# Designing a minibinder for phosphoglycerate mutase

The target is phosphoglycerate mutase from Cytophagales.

Target sequence: MKYLTLLFLFSLSLAASAQTQTTIILVRHAEKGTDDPKDPELSEAGKQRAQHLAEVLKEIKVDAIYSTPYKRTRNTVAPLAVAKGISVLNYDPSKKEEIDQLLQKFAGGTIVVVGHSNTIPGLANYLTGKSDFQNFDDSDYDNLLVVTVVERGKSAKVVWLTY

Starting binder sequence: DDELEERAKRRMKIYEELRQKVNEVAQQITDKVKELRENGNEEEGRELLEAANKAQYPFDKIIRELMKNDEEVRKLYGYDDDDDDDDDDDDDQ

Predicted structure:
Amino acid sequence: MKYLTLLFLFSLSLAASAQTQTTIILVRHAEKGTDDPKDPELSEAGKQRAQHLAEVLKEIKVDAIYSTPYKRTRNTVAPLAVAKGISVLNYDPSKKEEIDQLLQKFAGGTIVVVGHSNTIPGLANYLTGKSDFQNFDDSDYDNLLVVTVVERGKSAKVVWLTY
Amino acid sequence: DDELEERAKRRMKIYEELRQKVNEVAQQITDKVKELRENGNEEEGRELLEAANKAQYPFDKIIRELMKNDEEVRKLYGYDDDDDDDDDDDDDQ
């Protein structure tokens, strides 16, 4: 009795210290319009892509959504945010250490991060500790990188999808 | 020099705090949406979230413009107007 209880509690402690996998889904903003050279709205194609992103991710739990503070990035994930009932939060892509804070805050969960053709591949490389991703081409809006992270920069895998 | 750099660091901390305040409000909206949905008010929750997302744009713009117009912060932290938009400011030369 006593030893079975201690073994059970010890096993729970070991399980609590087991590897935590955190999923970060990385996307570039969808197709942009021409209304404003610095902060454009999405084009009609971009609005359709934003709806498609929500459809592609409809069956997964999303614990948080982070965007750079631009219309094109925020509106790419706005349909997903509405579908999940969560607000879009801002992050600073020039401070990759902020991703480390998100990995801690949402450990074991799933977050979606939207950014730009240069910063999203950069984040993927930061998460994996490799240089596998180059900047996306200007016309390339359909990449969806599913990154599973155990230890940032060392133990991470990427599943590269298109949508 | 060092004094200008220290002042820029303090301003950057203020900009970061303002961004975090916006995120705090956005998180409170998420909490209220969750309460509405749990009480069976799904459409009310959706409407609140959509309205809050639209209302956030002016605050995003103000904070972004504060940082972009702060030359010493841009130099110290490596921000560049052209690097903020990676699509059309490429190397067409």
């Amino acid at each position: 009795m006593k030893y079975l209880t201690l073994l059970f509690l010890f096993s729970l402690s070991l399980a609590a210290s087991a590897q935590t996998q955190t999923t970060i889904i990385l996307v570039r903003h969808a197709e942009k319009g021409t209304d404003d050279p610095k902060d454009p709205e999405l084009s009609e194609a971009g609005k359709q892509r934003a709806q498609h992103l929500a459809e592609v991710l409809k069956e997964i739990k999303v614990d948080a959504i982070y965007s750079t503070p631009y219309k094109r990035t925020r509106n790419t994930v706005a349909p997903l945010a509405v579908a999940k009932g969560i607000s879009v939060l801002n992050y600073d892509p020039s401070k990759k250490e902020e991703i480390d804070q998100l990995l801690q805050k949402f450990a074991g969960g799933t977050i979606v991060v939207v950014g730009h053709s240069n910063t999203i591949p950069g984040l993927a490389n930061y998460l994996t500790g490799k240089s596998d991703f180059q900047n996306f081409d200007d016309s390339d809006y359909d990449n969806l990188l599913v990154v599973t992270v155990v230890e940032r920069g060392k133990s991470a895998k990427v599943v590269w999808l298109t949508y | 020099d060092d004094e200008l750099e220290e002042r820029a660091k303090r301003r950057m901390k203020i900009y970061e705090e303002l961004r975090q305040k916006v995120n705090e409000v956005a998180q409170q909206i998420t909490d209220k949406v969750k309460e509405l949905r749990e009480n069976g008010n799904e459409e009310e929750g959706r409407e609140l979230l959509e309205a809050a997302n639209k209302a956030q744009y002016p605050f995003d713009k103000i904070i972004r413009e504060l940082m972009k117009n702060d030359e010493e912060v841009r130099k110290l932290y490596g921000y560049d107007d052209d690097d903020d938009d990676d699509d059309d400011d490429d190397d067409d030369q």

All structures and binding outcomes here are computer predictions, not measurements.

## Trial 1

If the running best, for now the starting binder, acquires E16K, which way does predicted binding move?

Probably nowhere, so the mutation is not kept. In the binder's first helix, E16 rests against target K95 and forms a salt bridge with it, while K16 has no lasting target contact. Binder Y77 and Y79 pick up contacts with K95, which may offset the loss.

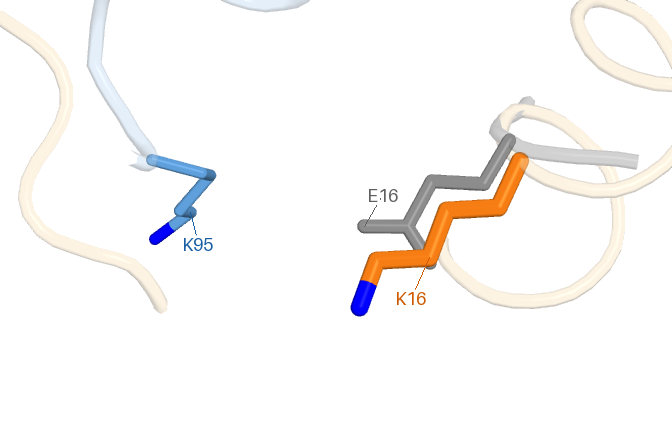
E16K beside target K95, with the old side chain in gray, the new one in orange and the target in blue. Each close-up shows one of several predicted models, with close polar atoms joined by dashes; only those that persist from model to model count as bonds in the text.

## Trial 2

Where does the A26Y variant stand against the running best in predicted binding?

Far behind, and it is dropped. This first-helix position keeps its backbone hydrogen bond to target S87, and the tyrosine adds packing against target L89. Elsewhere, binder Y79 loses its packing against target D92 and S94. The bulky ring may disturb how the binder sits, though the contacts do not clearly explain so large a decline.

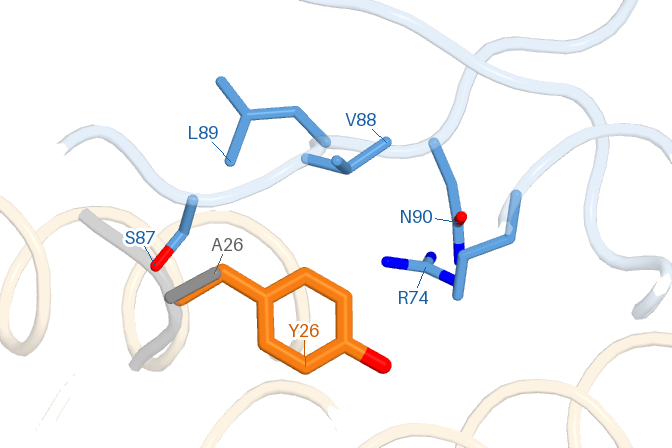
A26Y with target R74, S87, V88, L89 and N90.

## Trial 3

True or false: the D60N+I63V+D92Q variant and the running best are predicted to bind about equally?

True, so the running best stays. In the binder's second helix, neutral N60 gives up the aspartate's salt bridge to target R74, but still lies against target P69 and hydrogen bonds to target N90. Binder positions 63 and 92 have no stable contact before or after. The charge at position 60 appears dispensable.

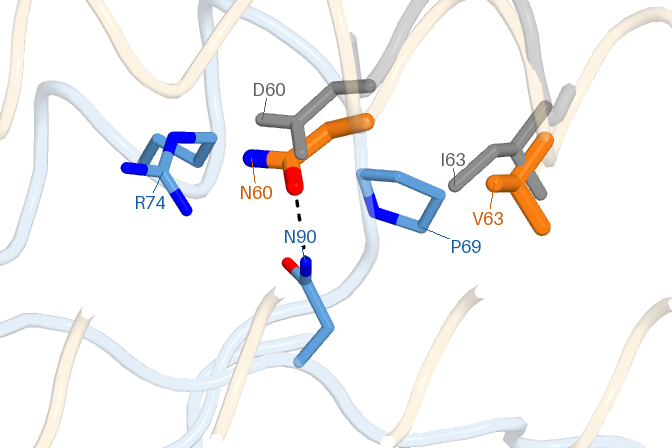
D60N+I63V with target P69, R74 and N90.

## Trial 4

Suppose the running best takes on Y57W+D60T+D88S. Which way is binding expected to go?

It likely stays flat, and the set is left behind. In the second helix, W57 trades the tyrosine's hydrogen bond to target N75 for broader packing across target P69, Y70, K71 and R74. Binder T60 still touches P69 but loses the polar links to target R74 and N90, while binder position 88 remains unengaged. Added packing may balance the lost bonds.

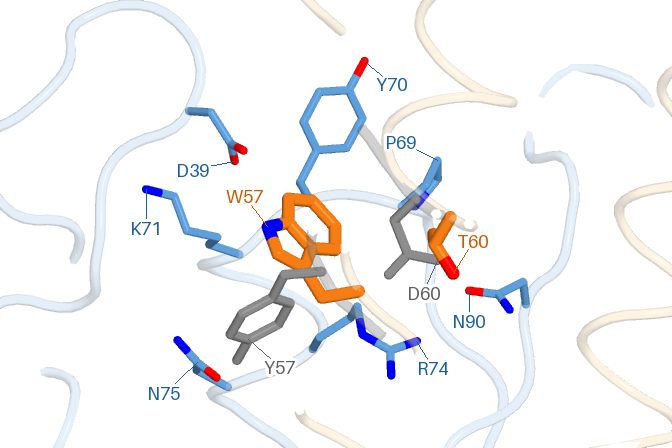
Y57W+D60T with target D39, P69, Y70, K71, R74, N75 and N90.

## Trial 5

How does R37E+L49K+D87M compare with the running best in modelled binding?

It falls far behind and is discarded. Binder L49, in the second helix, nestles against target V82, G85, I86 and S87. Lysine retains only the G85 packing and hydrogen bonds to the V82 backbone. Binder positions 37 and 87 lose only glancing contacts. Placing a charge on a largely nonpolar patch is a plausible cause, but L49K is not tested alone.

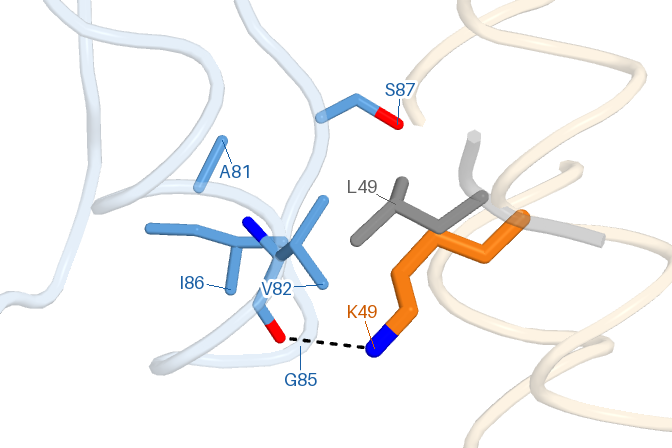
L49K with target A81, V82, G85, I86 and S87.

## Trial 6

D60N alone leaves predicted binding about equal to that of the running best. True or false?

True, and it is not adopted here. The salt bridge to target R74 again disappears while the contacts with target P69 and N90 persist. Binder N23 and Q56 gain hydrogen bonds to N90, and Q56 also reaches the backbone of target V88, perhaps making up the difference.

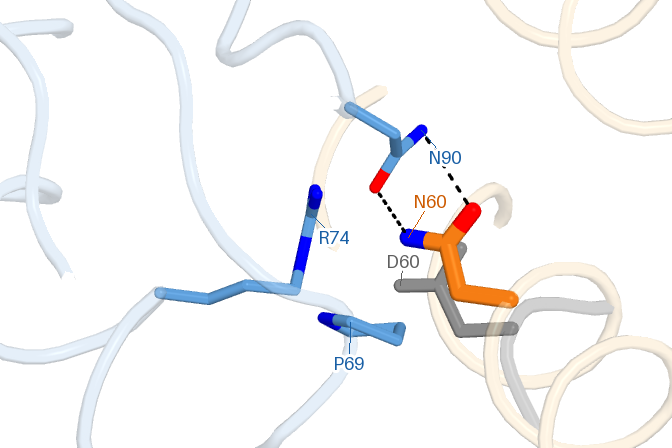
D60N with target P69, R74 and N90.

## Trial 7

If Y79L+D84E+D85S enters the running best, what happens to predicted binding?

Probably little, so the running best is unchanged. These mutations lie in a binder loop. Y79 packs against and hydrogen bonds to target D92 and S94, whereas leucine only grazes S94. Binder position 84 loses faint contacts with target R72 and H116, and position 85 has no steady partner either way. The tyrosine's contacts seem to contribute little.

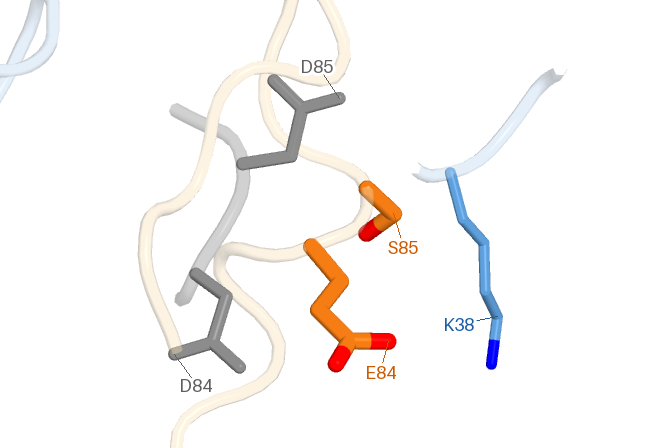
D84E+D85S with target K38, the old binder overlaid on the new pose.

## Trial 8

Where does computed binding place Y79K+D81W+D90Y relative to the running best?

Level with it, and the set is not kept. In the binder loop, K79 loses the tyrosine's hold on target D92 and S94, and W81 merely brushes S94. Binder position 90, in the third helix, has no stable contact with either side chain. Again, Y79 looks replaceable.

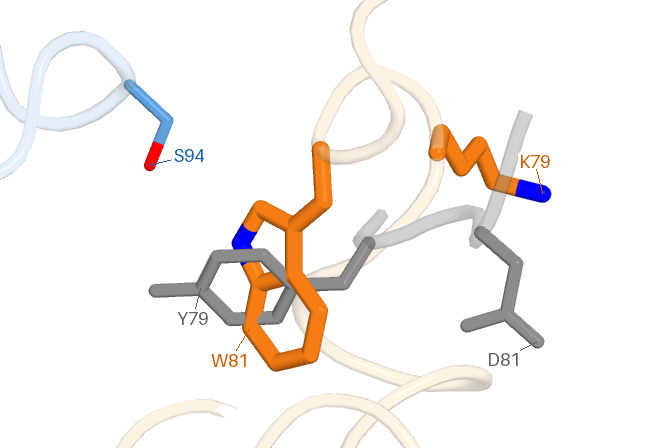
Y79K+D81W with target S94, the old binder overlaid on the new pose.

## Trial 9

True or false: D60N+E71I+D92Q roughly matches the running best in predicted binding?

False; it is predicted to bind better and becomes the running best. Binder N60 keeps its contacts with target P69 and N90, without the salt bridge to target R74. Binder positions 71 and 92, in the second and third helices, have no steady contact before or after. Elsewhere, binder N53 and Q56 gain hydrogen bonds to target N75 and N90, respectively.

Comparison with trial 3 points toward E71I, but that trial also carried I63V, so no mutation is isolated. The contacts leave the gain largely unexplained.

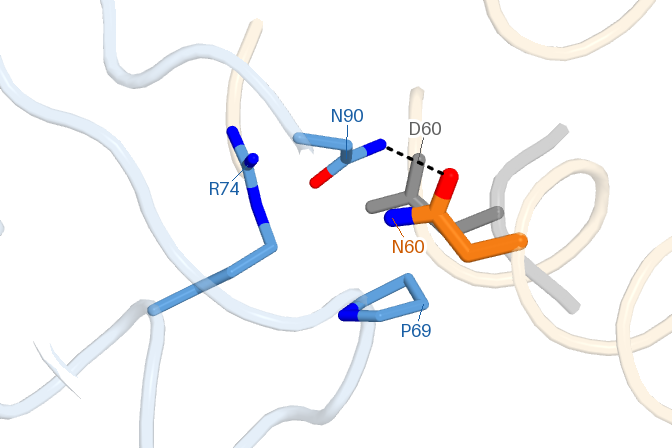
D60N with target P69, R74 and N90.

## Trial 10

Were the running best to acquire L49M+N53Q+D90S, which direction would predicted binding take?

Downward, most likely, so the set is dropped. Binder M49 covers the same target residues as leucine. Nearby in the second helix, Q53 leans on target A78 and loses the asparagine's hydrogen bonds to target R74 and N75. Binder S90 removes a negative charge near target D138. The longer amide at position 53 may fit poorly, although the mutations cannot be separated.

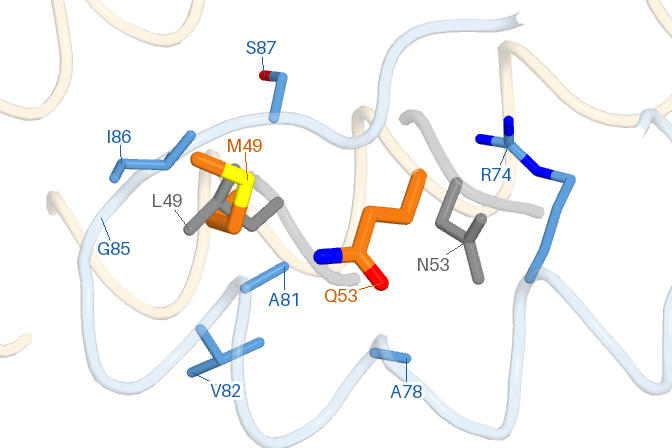
L49M+N53Q with target R74, A78, A81, V82, G85, I86 and S87.

## Trial 11

Where does R64A stand against the running best in expected binding?

Level with it, so R64 stays. This second-helix arginine forms a salt bridge with target D39 and a hydrogen bond to the backbone of target P69. Alanine loses both but still sits against target P69 and Y70. The binder shifts, and its Y15 gains a hydrogen bond to target D92, possibly compensating.

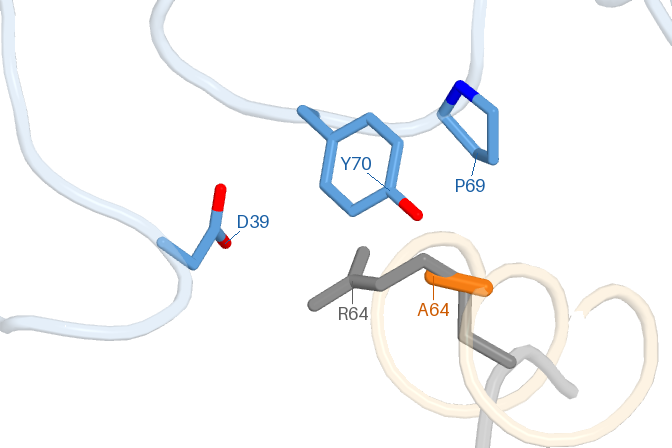
R64A with target D39, P69 and Y70.

## Trial 12

The R37L+R64T+D88E variant is modelled to bind about as well as the running best. True or false?

False; predicted binding is worse, and the set is rejected. Binder T64 loses the same polar contacts as alanine did, and the binder again moves. Its position 37 only skims the target before and after. In the third helix, D88E loses a salt bridge to target R28. That loss may matter, as may threonine's poor fit to helices, but neither is isolated.

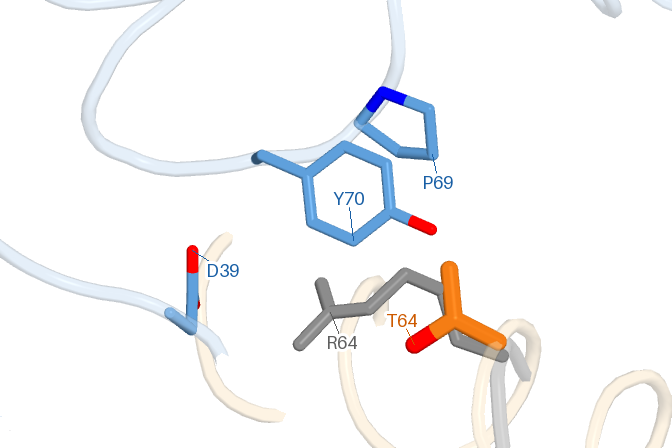
R64T with target D39, P69 and Y70.

## Trial 13

If the running best acquires Q56T, which way does modelled binding move?

Upward, most likely, and this variant becomes the running best. In the second helix, Q56 hydrogen bonds to target R74 and N90. Threonine gives up N90 but both bonds to and packs against R74. The binder repositions, gaining a hydrogen bond from its Y15 to target D92 and losing some bonding to target S87. The shorter polar side chain may allow a closer fit against R74.

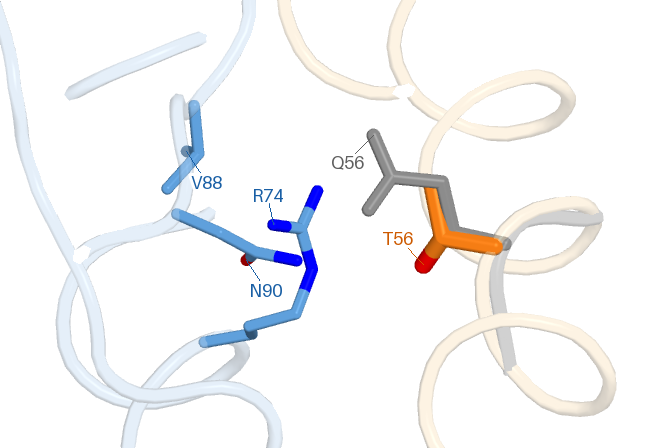
Q56T with target R74, V88 and N90.

## Trial 14

How does V22P rank against the running best in predicted binding?

Far behind, so V22 stays. Both side chains only graze target N90, but proline lacks the backbone hydrogen that a helix needs and probably distorts the first helix. The binder shifts, losing the bond from its Y15 to target D92 and the packing of its I29 against target S87.

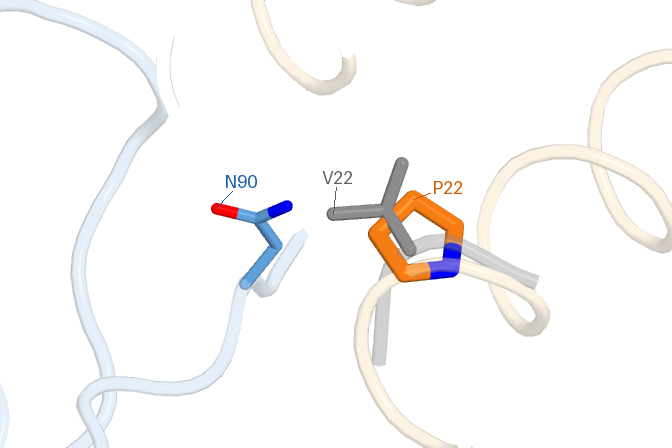
V22P with target N90.

## Trial 15

True or false: D85K+D89E+D90S and the running best are expected to bind about equally?

False; predicted binding is far worse, and the set is discarded. Binder D85 now rests against target S94, while binder D90 lies against target Y70 and forms a salt bridge with target R72. These contacts vanish, as do the faint ones of binder D89, and the binder moves. Positions 85 and 90 tolerated change in trials 7 and 8, when they lacked partners, so their importance may depend on the pose. No single mutation can be blamed.

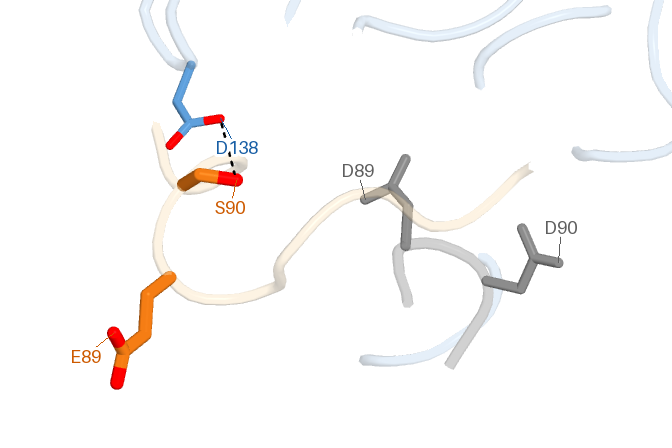
D89E+D90S with target D138, the old binder overlaid on the new pose.

## What this target wants from a binder

The best design overall carries Q56T+D60N+E71I+D92Q. It is predicted to bind better than the starting binder, with a confidently modelled interface.

Final sequence: DDELEERAKRRMKIYEELRQKVNEVAQQITDKVKELRENGNEEEGRELLEAANKATYPFNKIIRELMKNDIEVRKLYGYDDDDDDDDDDDDQQ

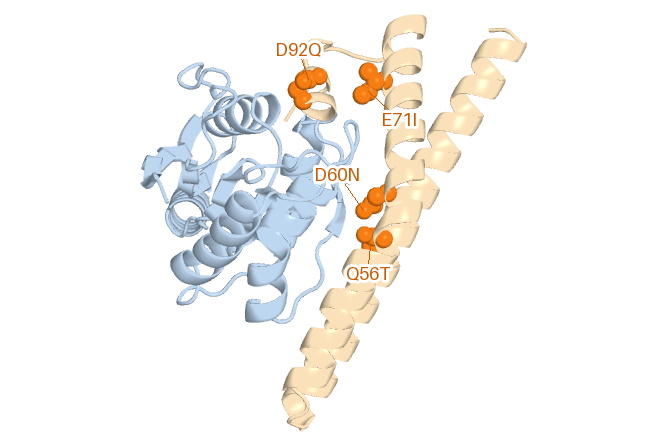
The final complex, with the target in pale blue, the binder in pale orange and side chains that differ from the start as orange spheres.

The predictions favor a binder whose first helix runs along target G85 to N90, using N23, I29, T30 and V33. On the second helix, they favor a nonpolar side chain at position 49 against target V82 and I86, and short polar ones at 53 and 56 for target R74 and N75. Binder position 57 appears to accept tyrosine or tryptophan, and positions 60 and 64 need no charge. I71 and Q92 touch the target in the final model, but their benefit is seen only together with N60.

The predictions also favor keeping the binder's tail aspartates where they pair with target R28 or R72. They disfavor tyrosine at binder position 26, proline at 22 and, less certainly, lysine at 49 or glutamine at 53.